The target was a bacterial protein of the low molecular weight phosphatase family. The site lay across several loops and short helical stretches, where exposed hydrophobic side chains alternated with acidic ones and with accessible backbone groups.

Target sequence: MSALEGSDHHDVFSDARPLVLFVCTHNSARSQLAEGLLRQKYGARYRAESAGTVARGVHPLAAEALQAVGIDASAHTSKTIESLGDLTPDVVVTVCDNAREACPYIPAERNLHHAFRDPSAVEGTDDDRRRAFAEVREEIADWLDATFG

Starting binder, a 93-residue minibinder: QELTIAEYIRKFRRIMREFDRDEKGVEDPDLKRFLRKMIRLIRLLLRHVRESDDPEKNLKELRFFFRAVLHIRRRLKRALREERRRQRRRRRQ

Backbone model:
Amino acid sequence: MSALEGSDHHDVFSDARPLVLFVCTHNSARSQLAEGLLRQKYGARYRAESAGTVARGVHPLAAEALQAVGIDASAHTSKTIESLGDLTPDVVVTVCDNAREACPYIPAERNLHHAFRDPSAVEGTDDDRRRAFAEVREEIADWLDATFG
Amino acid sequence: QELTIAEYIRKFRRIMREFDRDEKGVEDPDLKRFLRKMIRLIRLLLRHVRESDDPEKNLKELRFFFRAVLHIRRRLKRALREERRRQRRRRRQ
Repeated sequence: MSALEGSDHHDVFSDARPLVLFVCTHNSARSQLAEGLLRQKYGARYRAESAGTVARGVHPLAAEALQAVGIDASAHTSKTIESLGDLTPDVVVTVCDNAREACPYIPAERNLHHAFRDPSAVEGTDDDRRRAFAEVREEIADWLDATFG
Repeated sequence: QELTIAEYIRKFRRIMREFDRDEKGVEDPDLKRFLRKMIRLIRLLLRHVRESDDPEKNLKELRFFFRAVLHIRRRLKRALREERRRQRRRRRQ
């Protein structure tokens, strides 16, 4: 019966999709954007997670930038590498220079690095900041297409 | 009561041998793949530690991954037990 089979756990051992872990310092903006974008664009082929060396909360403008392309970030969490528990990534991507320097070694089949500018550091109006998040979102999307597409 | 780097390495090597035996005894291709992955990740960590000149950082890395591997090992033991039960049921049919 479907109900008995419907109590199947998604066993981590049975999901063959490689896990991609995006790492930045705070796990607030760039890694959150990358996680959401990879899951939306390539979720049939990859699992996506993100973490930081510290956790500062998901930046509201990162969540807004994801929503603008149809990605609901309400389930996203900002978390530390240490909180990942038993996650074993297949690919680790550091998305800022500080994370590459500060990140402990995480064993993985592939280790990639691509520094994206920090959209939260942009000075100016609220519209300037929103535009910066949208631009970095698109830069990340282009990089993901070139790397995982 | 922190372990030394050498003690972590010995424990990881013991776990790799355990996973190797498990992988050879299991029929489920998903469990085989995951056990092979874990062996490979442990090898990568141990190579990193051997090539590194930063014992304090290496100790943190070993401690972190060791905790993850112990948790994964408990989950694998449950999954391997379930696999063996499925194998016994198939043989009785």

The binder's second and third helices faced the site, reaching from target F13 across D86 and T88 to Y105, P107 and E109. All structures were models, and effects on binding were computed from them, not measured. Each trial mutated the incumbent, the best design up to that point.

## Trial 1: Four polar residues

D30→W/K37→A/H71→D/R75→I altered binder residues that touched target S14 (D30), hydrogen-bonded to T88 and paired with D90 (K37), grazed D86 (H71), and formed a salt bridge with D86 (R75). The variant ranked far worse, and no reliable pose emerged. Removing positive charges and adding a negative one beside target aspartates was a plausible cause.

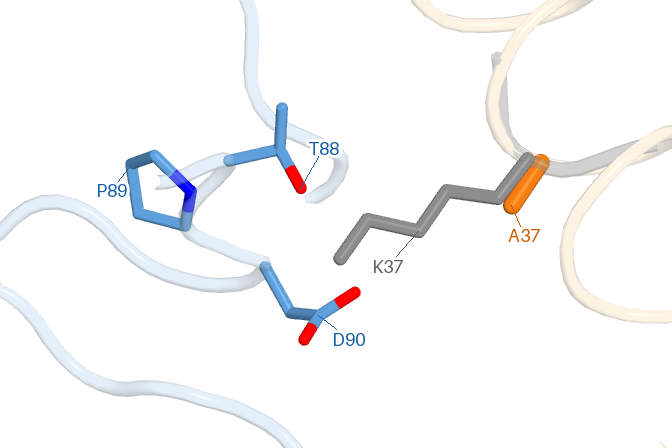
Binder K37→A, superposed on the earlier pose near target T88, P89 and D90, with the old side chain gray, the new one orange and target residues blue. Dashes in these pictures mark polar contacts in a single prediction; a bond that most other predictions lack is treated as absent in the text.

## Trial 2: Positions 30, 34, 44 and 75

In D30→L/F34→E/L44→F/R75→A, binder D30 had rested on target S14, F34 on F13 and R75 on V12 and D86, while L44 skirted the Y105 loop. Predicted binding was far worse, again without a dependable pose. Replacing an aromatic partner of target F13 with a carboxylate may have been especially costly.

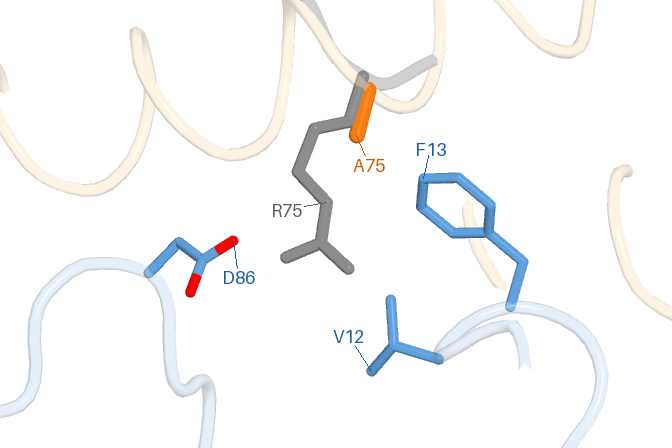
Binder R75→A, superposed on the earlier pose near target V12, F13 and D86.

## Trial 3: The middle of the interface

Before L41→H/F65→Y/A68→I/H71→N, binder L41 lay against target T88, P107 and A108, and F65 against P107; A68 and H71 only brushed the D86 loop. This design ranked better and became the incumbent, carrying all four mutations forward.

Binder H41 still met target P107 and A108 and added a hydrogen bond to E109. Y65 stayed on P107, I68 reached D86, and N71 bonded to the backbone of G85. Closer packing and polar partners for exposed loop atoms probably helped, though no single mutation could be credited.

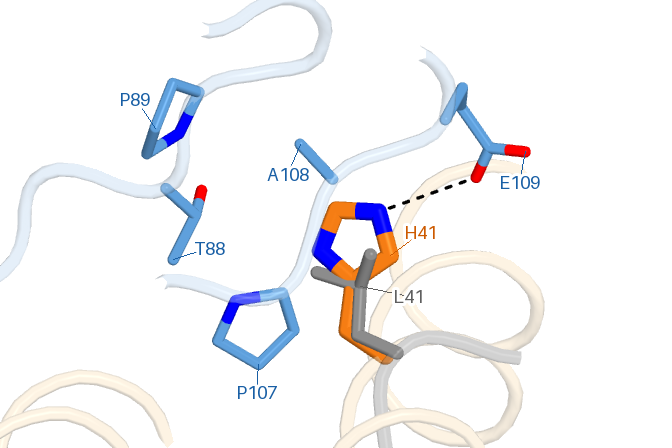
Binder L41→H beside target T88, P89, P107, A108 and E109.

## Trial 4: Around target F13

L31→F/R40→Q/R75→L/L76→S changed binder L31, R75 and L76, which all touched target F13, and removed the salt bridges from R40 to target E109 and from R75 to D86. The result ranked far worse than the incumbent and could not be placed with confidence. Disturbing hydrophobic packing and charge pairing together may have been too much.

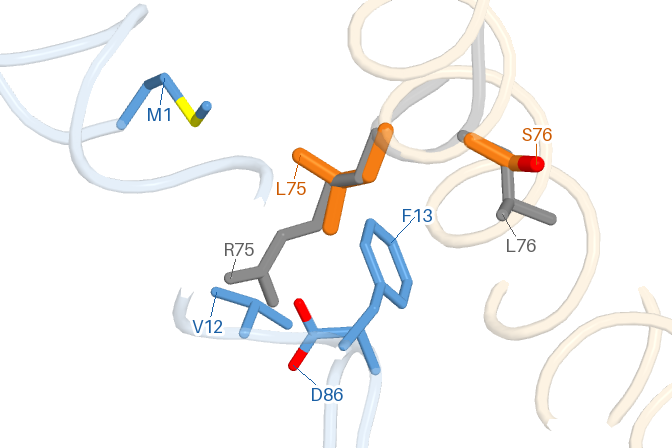
Binder R75→L/L76→S, superposed on the earlier pose near target M1, V12, F13 and D86.

## Trial 5: Positions 37 and 68

K37→R/I68→A replaced the binder lysine that engaged target T88 and D90 and the isoleucine lying on D86. The pair was predicted to bind far worse. Arginine preserved the hydrogen bonds and salt bridge, but A68 scarcely reached the target, and binder N71 lost its bond to target G85. The smaller side chain may have loosened this patch, although a cost from arginine could not be excluded.

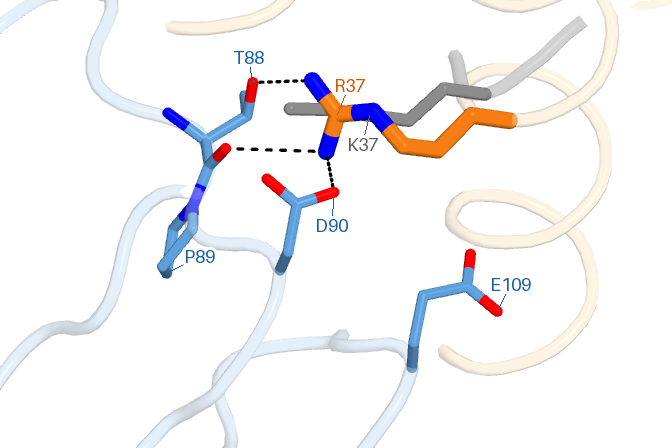
Binder K37→R beside target T88, P89, D90 and E109.

## Trial 6: Two outlying arginines

R78→K/R81→Q concerned binder R78, which touched target H9, and R81, which had no lasting partner. The ranking was essentially unchanged, and the incumbent stayed. Neither new residue held a contact, suggesting that the one with H9 mattered little.

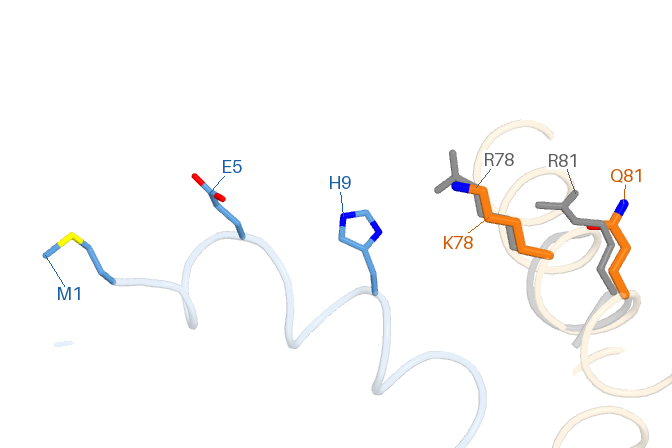
Binder R78→K/R81→Q with target M1, E5 and H9.

## Trial 7: Positions 33, 34, 68 and 75

Binder R33 touched target A16, F34 and R75 met F13, and I68 and R75 met D86 before R33→M/F34→N/I68→M/R75→I. The variant ranked far worse. M33 lost contact, N34 turned to target V12, M68 shifted to L84 and L87, and I75 touched D86 without a charge to offer. Target F13 thus lost the packing of both F34 and R75, a likely contributor.

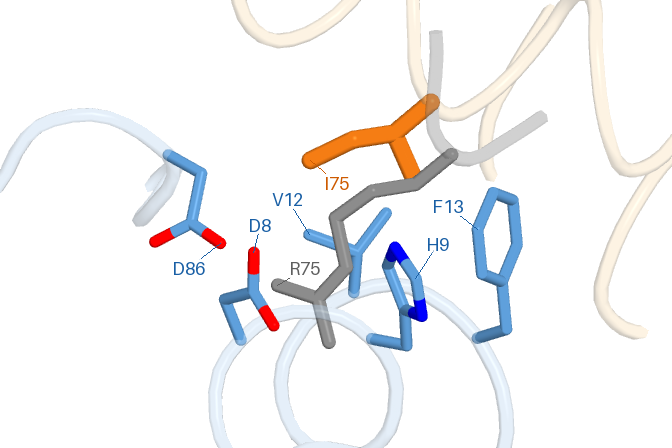
Binder R75→I with target D8, H9, V12, F13 and D86.

## Trial 8: Proline and tryptophan

D28→E/L44→P/E61→L/I72→W involved binder D28 and L44, both marginal to the interface, E61, bonded to the backbone of target Y105, and I72, resting on D86 and T88. Binding was predicted to be far worse. W72 gained contacts with target V12 and F13, but L61 could not keep the hydrogen bond, and binder H41 lost its bond to target E109. Proline may also have distorted the second helix.

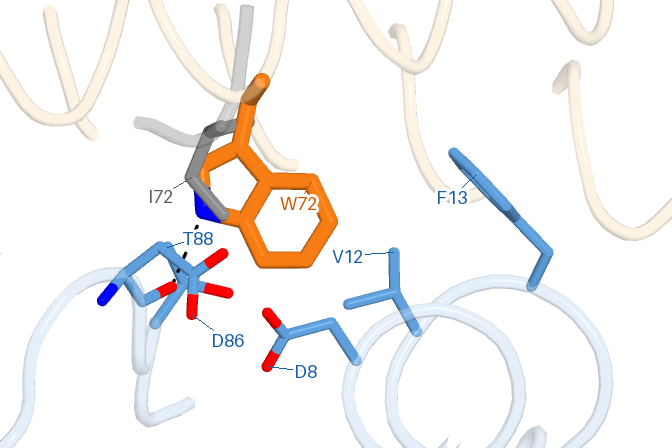
Binder I72→W with target D8, V12, F13, D86 and T88.

## Trial 9: Positions 38, 61, 64 and 68

In M38→A/E61→D/F64→Y/I68→V, the original binder residues touched target T88, Y105, the I81–E82 pair and D86, respectively. The design ranked level with the incumbent and was not adopted. D61 kept the backbone bond and Y64 extended to target P104, whereas A38 and V68 largely withdrew and binder N71 lost its bond to G85. Gains may have offset losses, or these contacts were individually modest.

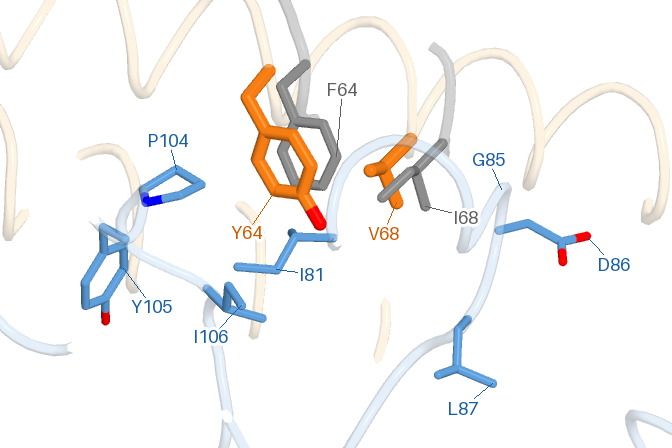
Binder F64→Y/I68→V with target I81, G85, D86, L87, P104, Y105 and I106.

## Trial 10: Two conservative exchanges

D30→E/L76→I lengthened the binder residue on target S14 and moved the branch point of one on F13. It ranked worse. Both new residues kept their partners, while distant binder E61 let go of target Y105 and Y65 bonded there instead. The local contacts did not explain the decline.

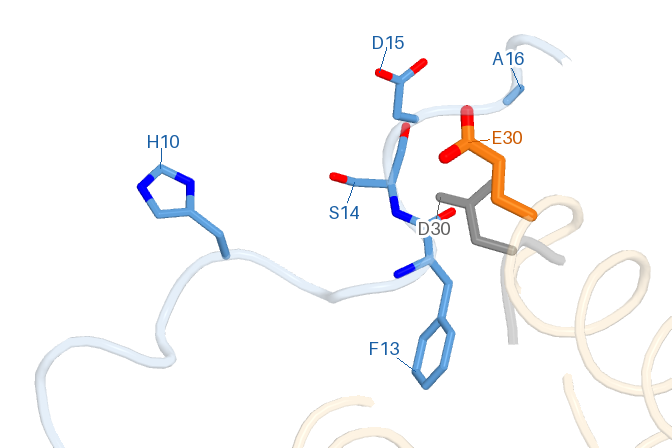
Binder D30→E beside target H10, F13, S14, D15 and A16.

## Trial 11: Along the third helix

Y65→L/R75→K/R78→A/A79→L altered binder residues touching target P107 (Y65), F13 and D86 (R75), H9 (R78) and F13 (A79). The variant was predicted to bind worse. L65 and L79 kept their partners and A78 had none; K75 retained the salt bridge but left target F13 for L4. Charge alone evidently could not preserve the ranking, and altered packing around F13 may have contributed.

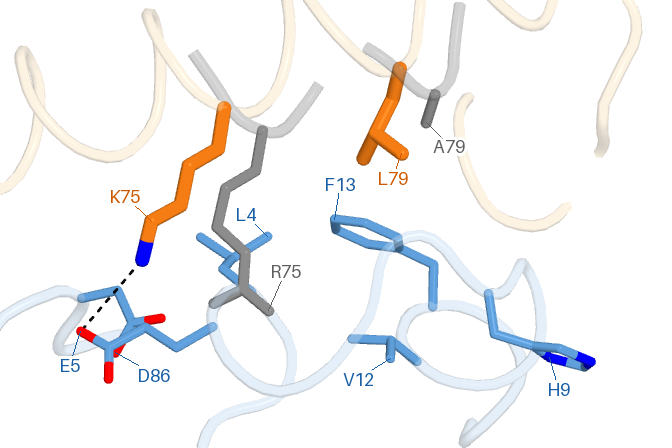
Binder R75→K/A79→L with target L4, E5, H9, V12, F13 and D86.

## Trial 12: Aromatics at 38 and 68

Before D28→E/M38→Y/I68→F/R78→A, binder D28 grazed target H10, M38 lay on T88, I68 on D86 and R78 on H9. A far worse ranking followed. E28 and A78 made no stable contact, Y38 stayed on target T88, and F68 moved to L84 and G85. Binder K37 lost a hydrogen bond to T88, so the rings may have crowded that loop.

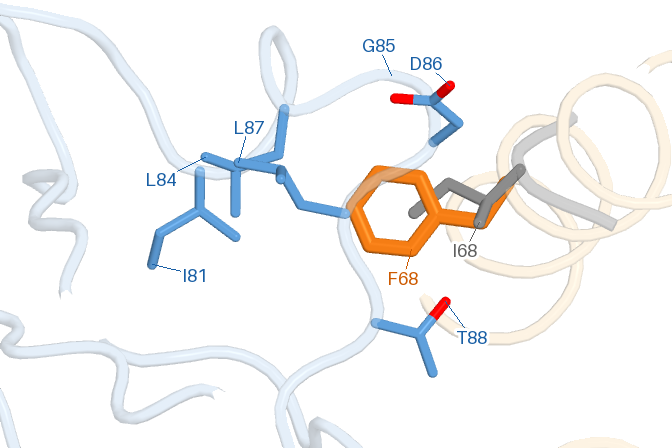
Binder I68→F with target I81, L84, G85, D86, L87 and T88.

## Trial 13: Methionines at 75 and 76

R33→H/F64→L/R75→M/L76→M replaced binder residues on target A16 (R33), I81 and E82 (F64), F13 and D86 (R75), and F13 (L76). Predicted binding hardly changed, leaving the incumbent in place. H33 lost contact, L64 met target E82 and P104, and both methionines touched F13. The salt bridge to D86 therefore appeared dispensable here, perhaps because flexible hydrophobic chains kept F13 covered.

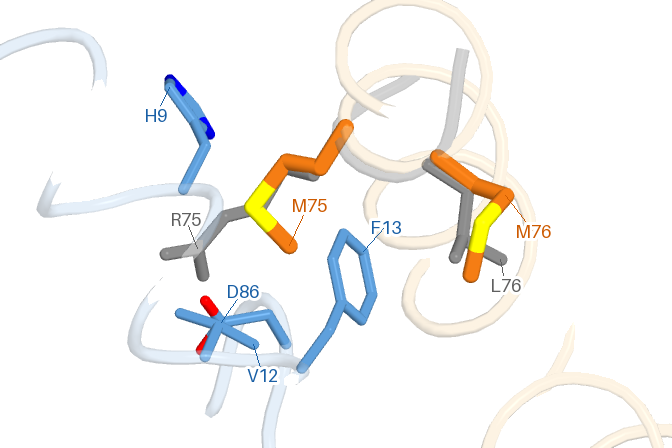
Binder R75→M/L76→M with target H9, V12, F13 and D86.

## Trial 14: Positions 34, 48, 71 and 79

F34→L/H48→V/N71→H/A79→Q changed binder F34 and A79 on target F13, H48 on Y105, and N71, bonded to G85. It ranked far worse, and its placement was uncertain. Losing ring contacts with target aromatics at both ends of the site offered one explanation.

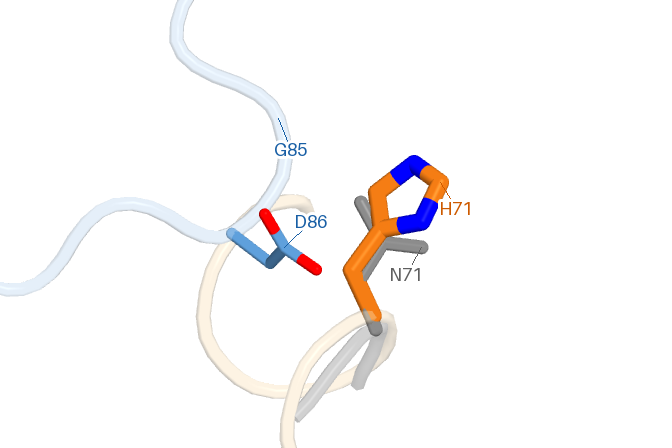
Binder N71→H, superposed on the earlier pose near target G85 and D86.

## Trial 15: Reshaping the third helix

E61→P/F64→M/I72→Y/R75→V affected binder contacts with target Y105 (E61), I81 and E82 (F64), D86 and T88 (I72), and F13 and D86 (R75). The variant ranked about the same and was set aside. P61 lost the backbone bond and V75 the salt bridge, though V75 still touched target F13. M64 added target P104, Y72 bonded to the D86 backbone, and binder K60 paired with target E82, possibly compensating.

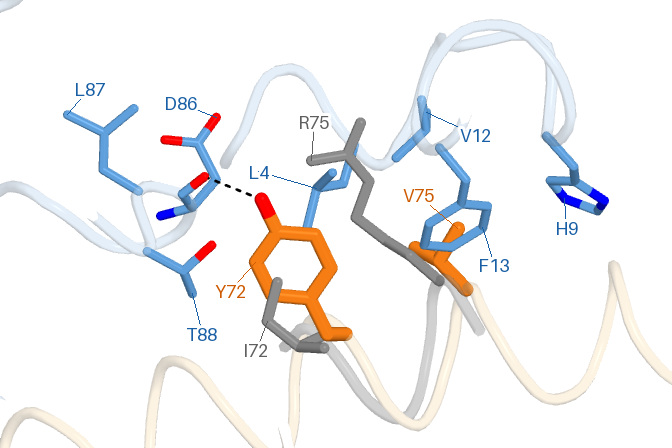
Binder I72→Y/R75→V with target L4, H9, V12, F13, D86, L87 and T88.

## Trial 16: Two smaller side chains

E61→S/I72→V shortened the binder residue bonded to the backbone of target Y105 and the one lying on D86 and T88. The design ranked better and became the incumbent. S61 kept the hydrogen bond, and V72 retained D86 while releasing T88. Binder K57 and K60 newly bonded to the backbones of target C103 and A102. A small, uncharged serine may have let these lysines approach, but the two mutations were not tested separately.

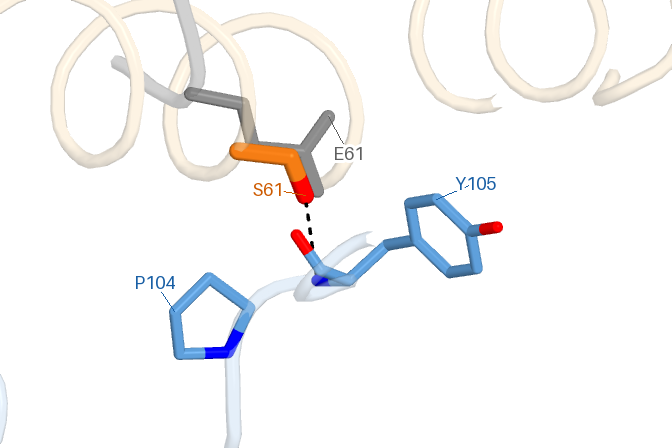
Binder E61→S beside target P104 and Y105.

The best design overall came from trial 16. It carried L41→H/E61→S/F65→Y/A68→I/H71→N/I72→V, ranked better than the start and had a confidently modelled interface.

Final sequence: QELTIAEYIRKFRRIMREFDRDEKGVEDPDLKRFLRKMIRHIRLLLRHVRESDDPEKNLKSLRFYFRIVLNVRRRLKRALREERRRQRRRRRQ

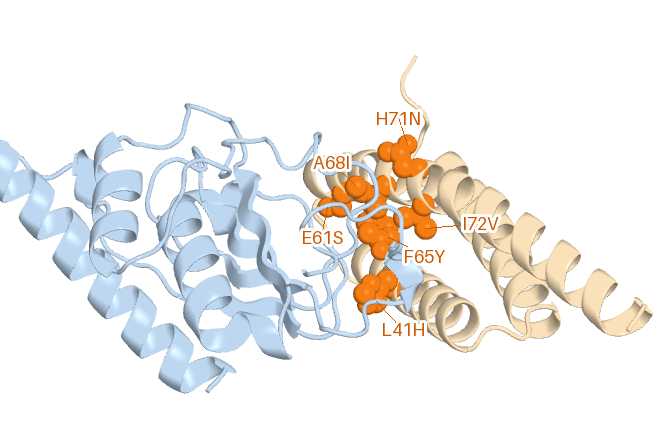
The final complex, with the target pale blue, the binder pale orange and side chains differing from the start shown as orange spheres.

The predictions favored a hydrophobic enclosure for target F13, built from binder L31, F34, L76 and a small A79. Position 75 accepted arginine, methionine or valine in variants where it still touched F13, and its salt bridge to D86 was not essential. Along the target's central loop, they favored binder K37 for T88 and D90, N71 for the G85 backbone, and compact branched residues at 68 and 72.

At the other end, the preferred binder offered R40 and H41 to target E109, L45, H48 and Y65 to Y105 and P107, and a small hydrogen-bonding residue at 61 beside lysines that reached the target backbone. Binder positions 64, 78 and 81 seemed tolerant. The predictions argued against replacing D30, F34 or K37, enlarging A79, putting alanine, methionine or phenylalanine at 68, or placing proline at 44. Because every trial combined mutations, these preferences remained inferences about individual positions.